A protein surface that mixes oily side chains, exposed backbone and charges asks a binder to exclude water without leaving polar groups unpaired. This site on a Streptomyces anti-anti-sigma factor poses that problem across helices and adjoining loops. The binder is an antibody Fv, numbered sequentially along each chain. All structures and effects on binding are a prediction model's best guesses, not measurements.

Target: MSLNSIELARQDRVAVVTLRHDIDLENGSEVTAAFQRARTESGTEATLLDLAELTFADSALLNLILLARAEHEQAQRPFVLCGPLHSAIQRLFEITGVIDILIVADTHEDGLRQLNKLLDG

Starting design: VH: QVQLVQSGAEVKKPGASVKVSCKASGYTFTSEGTHWVRQAPGQGLEWMGYIHAGFGTTKYNEKFKGKATMTSDTSASTAYMELSSLRSDDTAVYYCARLKVGGLLLDYWGQGTTVTVSS VL: DIVMTQSPSTLSASVGDRVTITCKASQSIGDFLAWYQQKPGKAPKLLISDASTLQSGVPSRFSGSGSGTEFTLTISSLQPDDFATYFCQQDYDVKFTFGQGTKLEIK

This is the structural model for those sequences.
């Protein structure tokens, strides 16, 4: 079991939330807190959600991600997800249809590039 | 206990429409998807599409685009499927099924609704 | 579309027999395969998910195996309640597809 399944960090003007391993209903308050801190992180203007090490998610996590997207949209704060997604997560996003409503960059670096472009435009 | 209860059998003439309901209980309706599967007489199972009321997503098997319309009423915990411009080859049993997001399983099914289209 | 082909289409067997039903996918689907039991006039019932995971309340005489393109459902000692039609289903991608079914009949 990883010691740090939910991490908040800063890369320049981007707050980075990283989710690792299995995240489900039992992690709900920690995920909520991480998204809240990311959205209000001093000196940052955008949020990157890094899912490259996420291996399991349930409806509770997907609901929290969609809520975070809506809250960032209301705040006019760019919010992008990134992979490379594990195949199980890619399948989850495709089968539930959330892939059509979330912005998911191929890699961490591509996610940062997309966010920086949105901020400069 | 999870339960999906569908509306009763329908007999329709060609050209008519029908709306089948699927009432969910025993779980949070908006947390899981509702899928529709048909079974024509003597045939296997054919996936038609889904609606996920909580995520606001829908998808249709391309074969049924324009034929089927899937909607929901979250206050009633009920999914609906409307079939339009019915033809005799739409005669089938129509099932709703819950897709549990964790694990992606069609784990509970309604009892089925028989729609018979005849002139 | 991912085509699921079951064999045999009909299987005659006696109580106590060991029976095996095969399901073949037209492309690799990993272990994203489910098995269902359907009795006349009833909805399908999920027996096995992820090729081999037995669902709660399903008797242990049922087992599933396989990965990739070829999968089997085995009933180790057939009981009277097991005479039904069995379907496999891939859930590898969003357009779910089912095998044509295997009718298990009393000999």
């Amino acid at each position: 079991m990883s010691l740090n399944s939910i991490e908040l960090a800063r890369q320049d003007r981007v707050a980075v939330v990283t989710l690792r391993h299995d995240i489900d209903l039992e992690n709900g308050s920690e995920v909520t807190a991480a998204f809240q801190r990311a959205r209000t992180e001093s000196g940052t203007e955008a949020t990157l959600l890094d899912l490259a090490e996420l291996t399991f998610a349930d409806s509770a996590l997907l609901n929290l991600i969609l809520l975070a997207r809506a809250e960032h949209e209301q705040a006019q704060r760019p919010f992008v997800l990134c992979g490379p997604l594990h195949s199980a997560i890619q399948r989850l996003f495709e089968i539930t249809g959330v892939i059509d409503i979330l912005i998911v960059a191929d890699t961490h670096e591509d996610g940062l590039r997309q966010l920086n472009k949105l901020l400069d435009g | 206990q999870v339960q999906l209860v569908q509306s009763g059998a329908e007999v329709k003439k060609p050209g008519a429409s029908v709306k089948v309901s699927c009432k969910a209980s025993g779980y949070t309706f908006t947390s899981e998807g509702t899928h529709w599967v048909r079974q024509a007489p003597g045939q296997g199972l054919e996936w038609m599409g889904y609606i996920h009321a909580g995520f606001g997503t829908t998808k249709y098997n391309e074969k049924f685009k324009g034929k089927a319309t899937m909607t929901s009423d979250t206050s009633a915990s009920t999914a609906y499927m409307e079939l339009s411009s019915l033809r005799s080859d739409d005669t089938a049993v129509y099932y709703c099924a819950r897709l549990k997001v964790g694990g992606l399983l069609l784990d509970y099914w309604g009892q089925g609704t028989t729609v018979t289209v005849s002139s | 579309d991912i085509v699921m082909t079951q064999s045999p289409s009909t299987l005659s067997a006696s109580v106590g027999d060991r029976v095996t039903i095969t399901c073949k996918a037209s492309q690799s689907i990993g272990d994203f395969l489910a098995w269902y039991q359907q009795k006349p006039g009833k909805a399908p019932k999920l027996l096995i998910s992820d090729a081999s995971t037995l669902q709660s309340g399903v008797p242990s005489r049922f087992s599933g195996s396989g990965s990739g393109t070829e999968f089997t459902l085995t009933i180790s000692s057939l009981q009277p309640d097991d005479f039904a039609t069995y379907f496999c289903q891939q859930d590898y991608d969003v357009k779910f597809t089912f095998g044509q079914g295997t009718k298990l009949e009393i000999k």

The starting design is the first reference, and any variant that outranks the reference replaces it.

## Step 1: light-chain 30 and 92

Given light-chain Gly30Asp/Tyr92Gln, the model expects improved binding. Position 30, in CDR-L1, has no steady target contact before or after. In CDR-L3, Tyr92 grazes target Arg91, while glutamine grazes both Arg91 and Ile95. These marginal contacts do not explain the gain, and neither mutation can take sole credit. Both enter the reference.

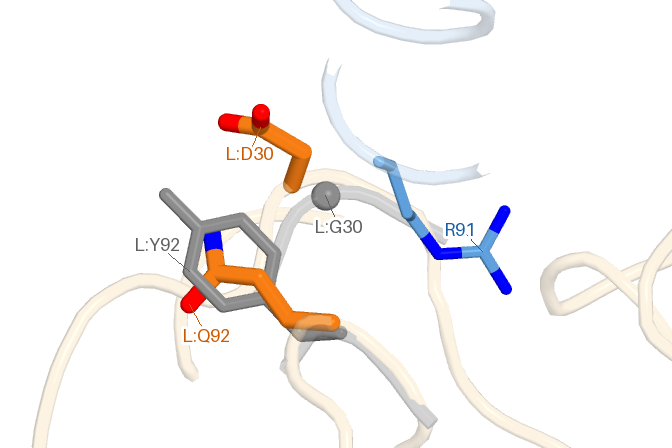
Light-chain Gly30Asp/Tyr92Gln with target Arg91, showing old side chains in gray, new ones in orange and the target in blue. Throughout, dashed lines are the polar contacts of just the one model drawn; the text follows the consensus of the predictions, so the two can differ.

## Step 2: heavy-chain 104

The short version for heavy-chain Leu104His: much worse predicted binding. This CDR-H3 leucine rests against Arg91, Leu92 and Ile95 on a target helix. With histidine, the model cannot place the binder reliably. A polar ring probably suits this largely aliphatic patch poorly. Leucine stays.

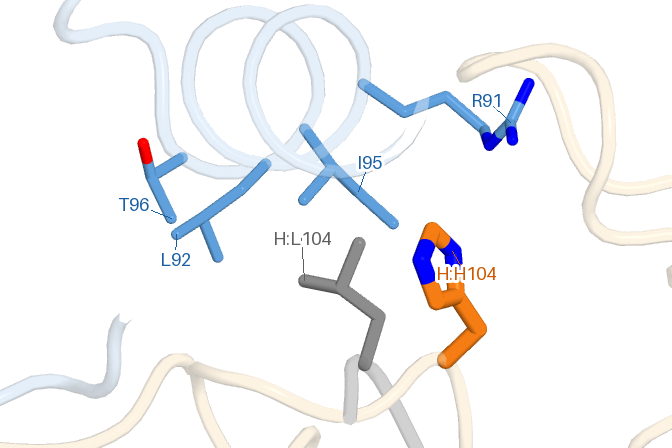
Heavy-chain Leu104His with target Arg91, Leu92, Ile95 and Thr96.

## Step 3: heavy-chain 59

Carrying heavy-chain Lys59His, the binder is predicted to bind worse than the reference. The CDR-H2 lysine forms a salt bridge with target Asp100, whereas the shorter, mostly neutral histidine lies against target Gly97. Light-chain Val94 gains contact with target Glu94, but heavy-chain Leu99 loses target Ile95. The missing charge pair plausibly explains the decline, and lysine stays.

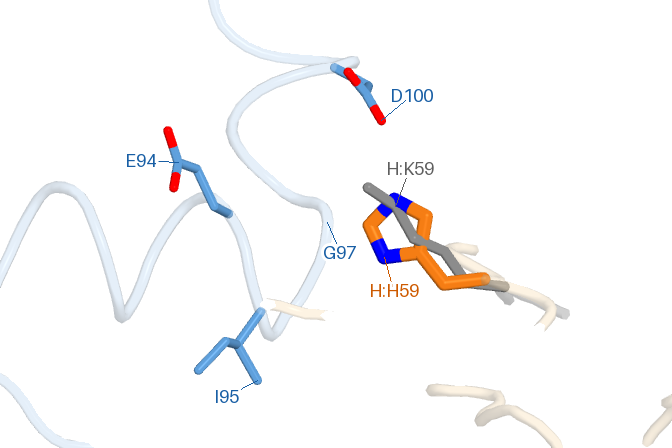
Heavy-chain Lys59His with target Glu94, Ile95, Gly97 and Asp100.

## Step 4: light-chain 32 and 94

Given light-chain Phe32Lys/Val94Met, the model expects sharply diminished binding. In the reference, Phe32 leans on target Arg91 and Val94 on target Ile95; the variant has no trustworthy pose. Lysine may repel the arginine, and the longer methionine may crowd the isoleucine, but their effects cannot be separated. Neither is kept.

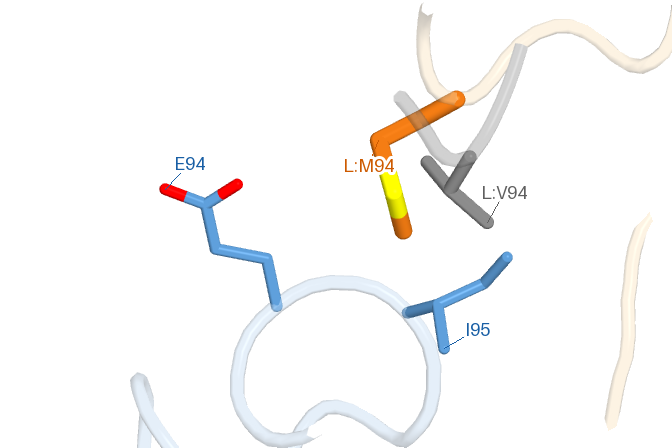
Light-chain Val94Met with target Glu94 and Ile95.

## Step 5: heavy-chain 55 and 99

The short version for heavy-chain Phe55Ser/Leu99Val: far weaker predicted binding. Phe55 in CDR-H2 covers target Leu62, Leu66, Thr96 and Val98, while Leu99 in CDR-H3 meets target Ile95. No convincing complex emerges with the smaller residues. Lost hydrophobic coverage at either position could be responsible, and the reference stands.

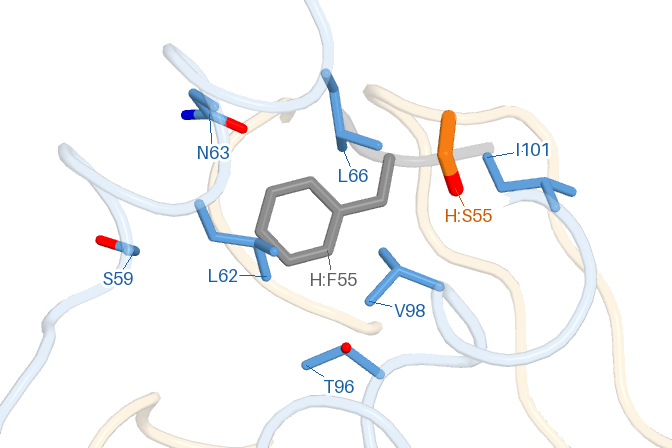
Heavy-chain Phe55Ser with target residues including Leu62, Leu66, Thr96 and Val98.

## Step 6: heavy-chain 104

With heavy-chain Leu104Tyr, predicted binding falls far below the reference. The leucine's fit against target Arg91, Leu92 and Ile95 gives way to an uncertain pose. Together with the histidine result, this suggests that the spot suits a branched aliphatic side chain better than a flat ring bearing polar atoms. Leucine is retained.

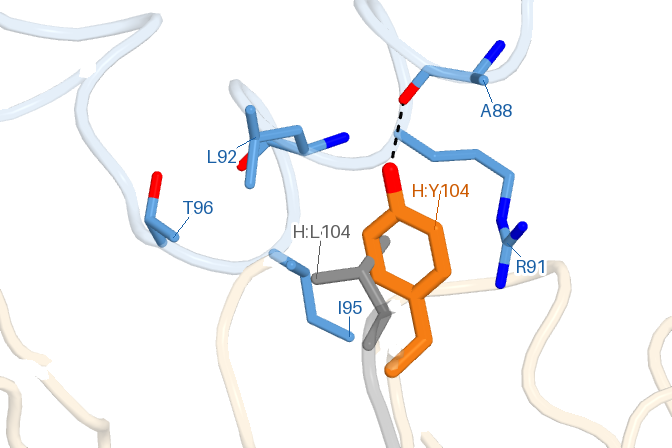
Heavy-chain Leu104Tyr with target Ala88, Arg91, Leu92, Ile95 and Thr96.

## Step 7: heavy-chain 55 and 101

Given heavy-chain Phe55Tyr/Val101Gly, the model expects greatly reduced binding. It finds no dependable arrangement of the partners. Tyrosine would bring a hydroxyl to the target's leucine-rich patch. Glycine removes the CDR-H3 side chain that touches target Asp58, Ser59 and Thr96, and may loosen the loop. Either could account for the loss, and both are dropped.

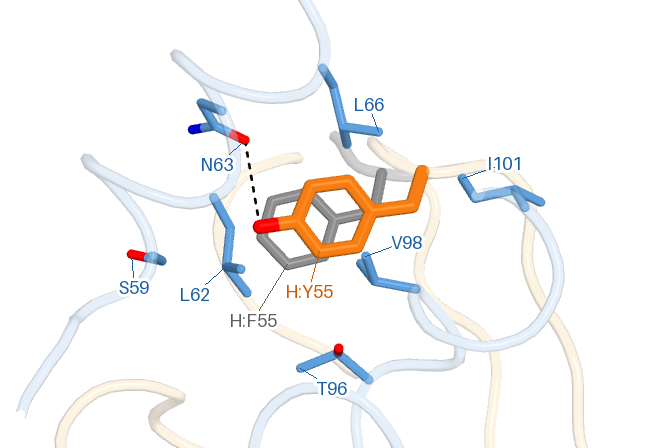
Heavy-chain Phe55Tyr with target residues including Leu62, Asn63, Leu66 and Val98.

## Step 8: heavy-chain 101

The short version for heavy-chain Val101Arg: much poorer computed binding. Valine sits against target Asp58, Ser59 and Thr96. Arginine could in principle pair with the aspartate, yet the model settles on no reliable pose. The space may be too tight for a long, charged side chain. Valine stays.

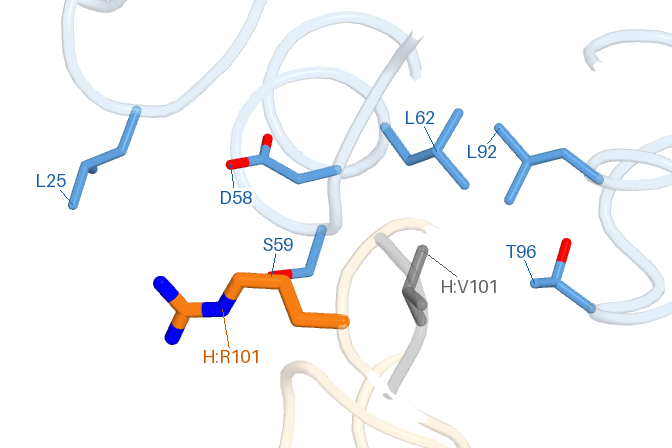
Heavy-chain Val101Arg laid onto the reference pose, with target residues including Asp58, Ser59 and Thr96.

## Step 9: heavy-chain 57

Carrying heavy-chain Thr57Met, the binder is expected to bind far worse than the reference. Both residues touch target Gly97 from CDR-H2, but the hydrogen bond to the backbone of target Thr96 disappears with methionine. Heavy-chain Leu99 also loses target Ile95. A small hydroxyl-bearing residue appears better matched to this exposed backbone, and threonine remains.

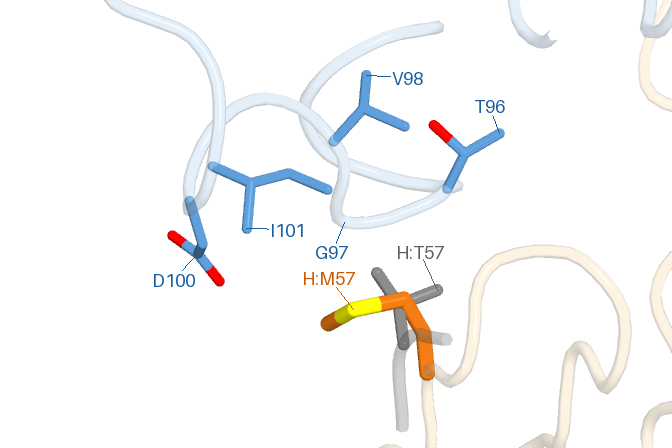
Heavy-chain Thr57Met with target Thr96, Gly97, Val98, Asp100 and Ile101.

## Step 10: heavy-chain 103 and light-chain 93

Given heavy-chain Gly103Trp/light-chain Asp93Ser, the model expects stronger binding. Gly103 brushes target Phe56, while tryptophan makes no lasting contact. Light-chain position 93 only skims target Ile95 either way, but its neighbor Gln92 gains a backbone hydrogen bond to target Arg91. The benefit may therefore be indirect, and it cannot be assigned to one mutation. Both are carried forward.

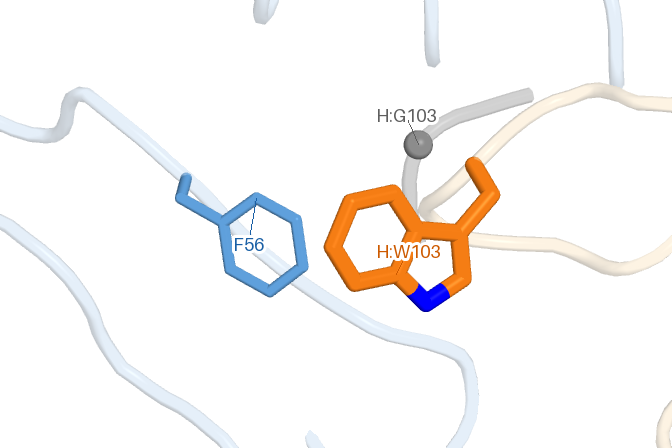
Heavy-chain Gly103Trp with target Phe56.

## Step 11: heavy-chain 103

The short version for heavy-chain Trp103Thr: better modelled binding. Neither residue touches the target consistently, though heavy-chain Phe55 now also reaches target Ser59. Shedding a bulky ring may let CDR-H3 settle, but the contacts offer no direct explanation. Threonine joins the reference.

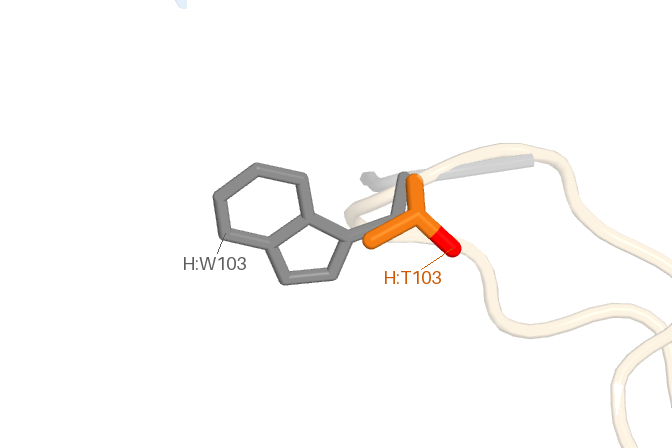
Heavy-chain Trp103Thr, with no target residue close enough to draw.

## Step 12: heavy-chain 55

With heavy-chain Phe55His, modelled binding is far weaker than the reference's. Histidine keeps target Leu66 and Val98 but loses Ser59, Leu62 and Thr96. Heavy-chain Tyr50 also loses its hydrogen bond to the backbone of target Thr96. This single mutation suggests a need for a large nonpolar ring, consistent with the paired serine and tyrosine variants. Phenylalanine stays.

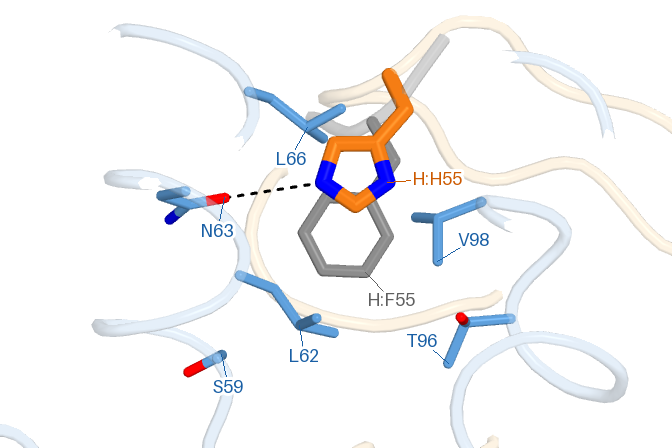
Heavy-chain Phe55His with target Ser59, Leu62, Asn63, Leu66, Thr96 and Val98.

## Step 13: heavy-chain 59 and 101

Given heavy-chain Lys59Tyr/Val101Arg, the model expects severely diminished binding. In this reference, Lys59 only grazes target Glu94 and Asp100, and Val101 contacts target Ser59 and Thr96. The variant cannot be placed with confidence. Arginine alone is similarly damaging in step 8, so it may suffice here, leaving tyrosine's effect unknown. Neither is kept.

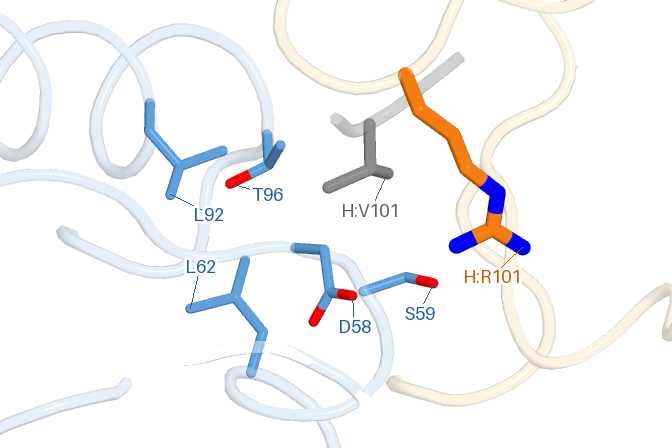
Heavy-chain Val101Arg laid onto the reference pose, with target Asp58, Ser59, Leu62, Leu92 and Thr96.

## Step 14: heavy-chain 102

The short version for heavy-chain Gly102Thr: tighter predicted binding. Glycine scarcely reaches target Phe56, whereas threonine nestles against both Phe56 and Asp58. Its methyl and hydroxyl groups plausibly suit this part-aromatic, part-polar target loop, and its branching may steady CDR-H3. This variant becomes the reference.

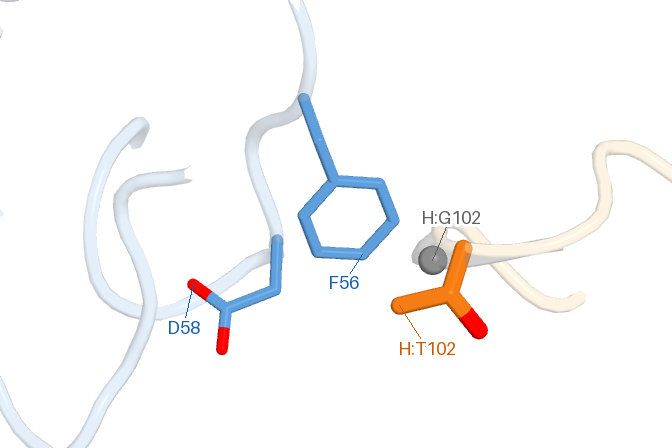
Heavy-chain Gly102Thr with target Phe56 and Asp58.

## Step 15: heavy-chain 99 and 104

Carrying heavy-chain Leu99Ile/Leu104Pro, the binder is predicted to bind much worse than the reference. Both leucines contact target Ile95, and Leu104 also meets target Arg91 and Leu92. The variant yields no credible pose. Proline may distort CDR-H3, and isoleucine's different branching may disturb the fit, but neither is tested alone. Both leucines stay.

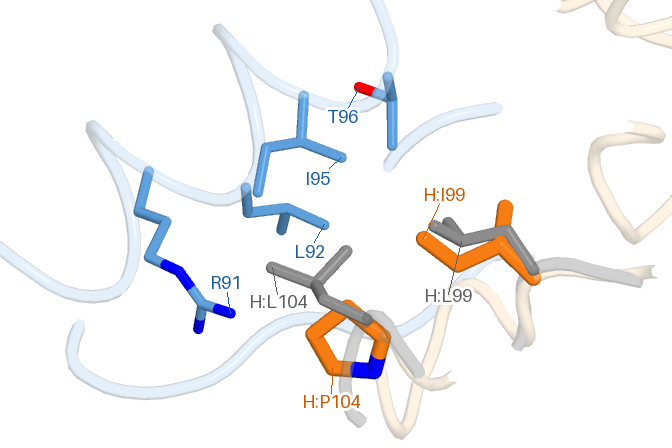
Heavy-chain Leu99Ile/Leu104Pro laid onto the reference pose, with target Arg91, Leu92, Ile95 and Thr96.

## What this target wants

The best design is the step 14 variant, with predicted binding far better than the start's and a confidently modelled interface. It carries heavy-chain Gly102Thr/Gly103Thr and light-chain Gly30Asp/Tyr92Gln/Asp93Ser.

Final design: VH: QVQLVQSGAEVKKPGASVKVSCKASGYTFTSEGTHWVRQAPGQGLEWMGYIHAGFGTTKYNEKFKGKATMTSDTSASTAYMELSSLRSDDTAVYYCARLKVTTLLLDYWGQGTTVTVSS VL: DIVMTQSPSTLSASVGDRVTITCKASQSIDDFLAWYQQKPGKAPKLLISDASTLQSGVPSRFSGSGSGTEFTLTISSLQPDDFATYFCQQDQSVKFTFGQGTKLEIK

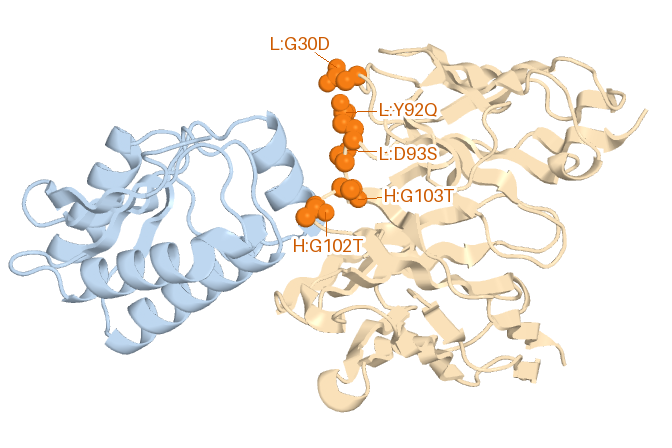
The final complex, with the target pale blue, the binder pale orange and side chains that differ from the start as orange spheres.

The predictions favor a hydrophobic collar around target Ile95, formed by heavy-chain Tyr50, Leu99 and Leu104 and light-chain Val94 and Phe96. Beside it, they favor phenylalanine at heavy-chain 55 over target Leu62 and Leu66, compact valine at heavy-chain 101, and threonine at heavy-chain 102 and 103, of which only the former steadily touches the target.

Polar partners complete the modelled interface. Heavy-chain Tyr50 and Thr57 hydrogen-bond to the backbone around target Thr96, and heavy-chain Lys59 pairs with target Asp100. Light-chain Asp91 forms a salt bridge with target Arg91, flanked by light-chain Phe32 and Gln92. Heavy-chain Tyr50 and light-chain Asp91 and Phe96 are never varied, so their roles rest on modelled contacts alone.

On the heavy chain, the predictions argue most clearly against histidine at 55 or 59, methionine at 57, arginine at 101, and histidine or tyrosine at 104. They favor preserving the central contacts and refining the loop positions around them.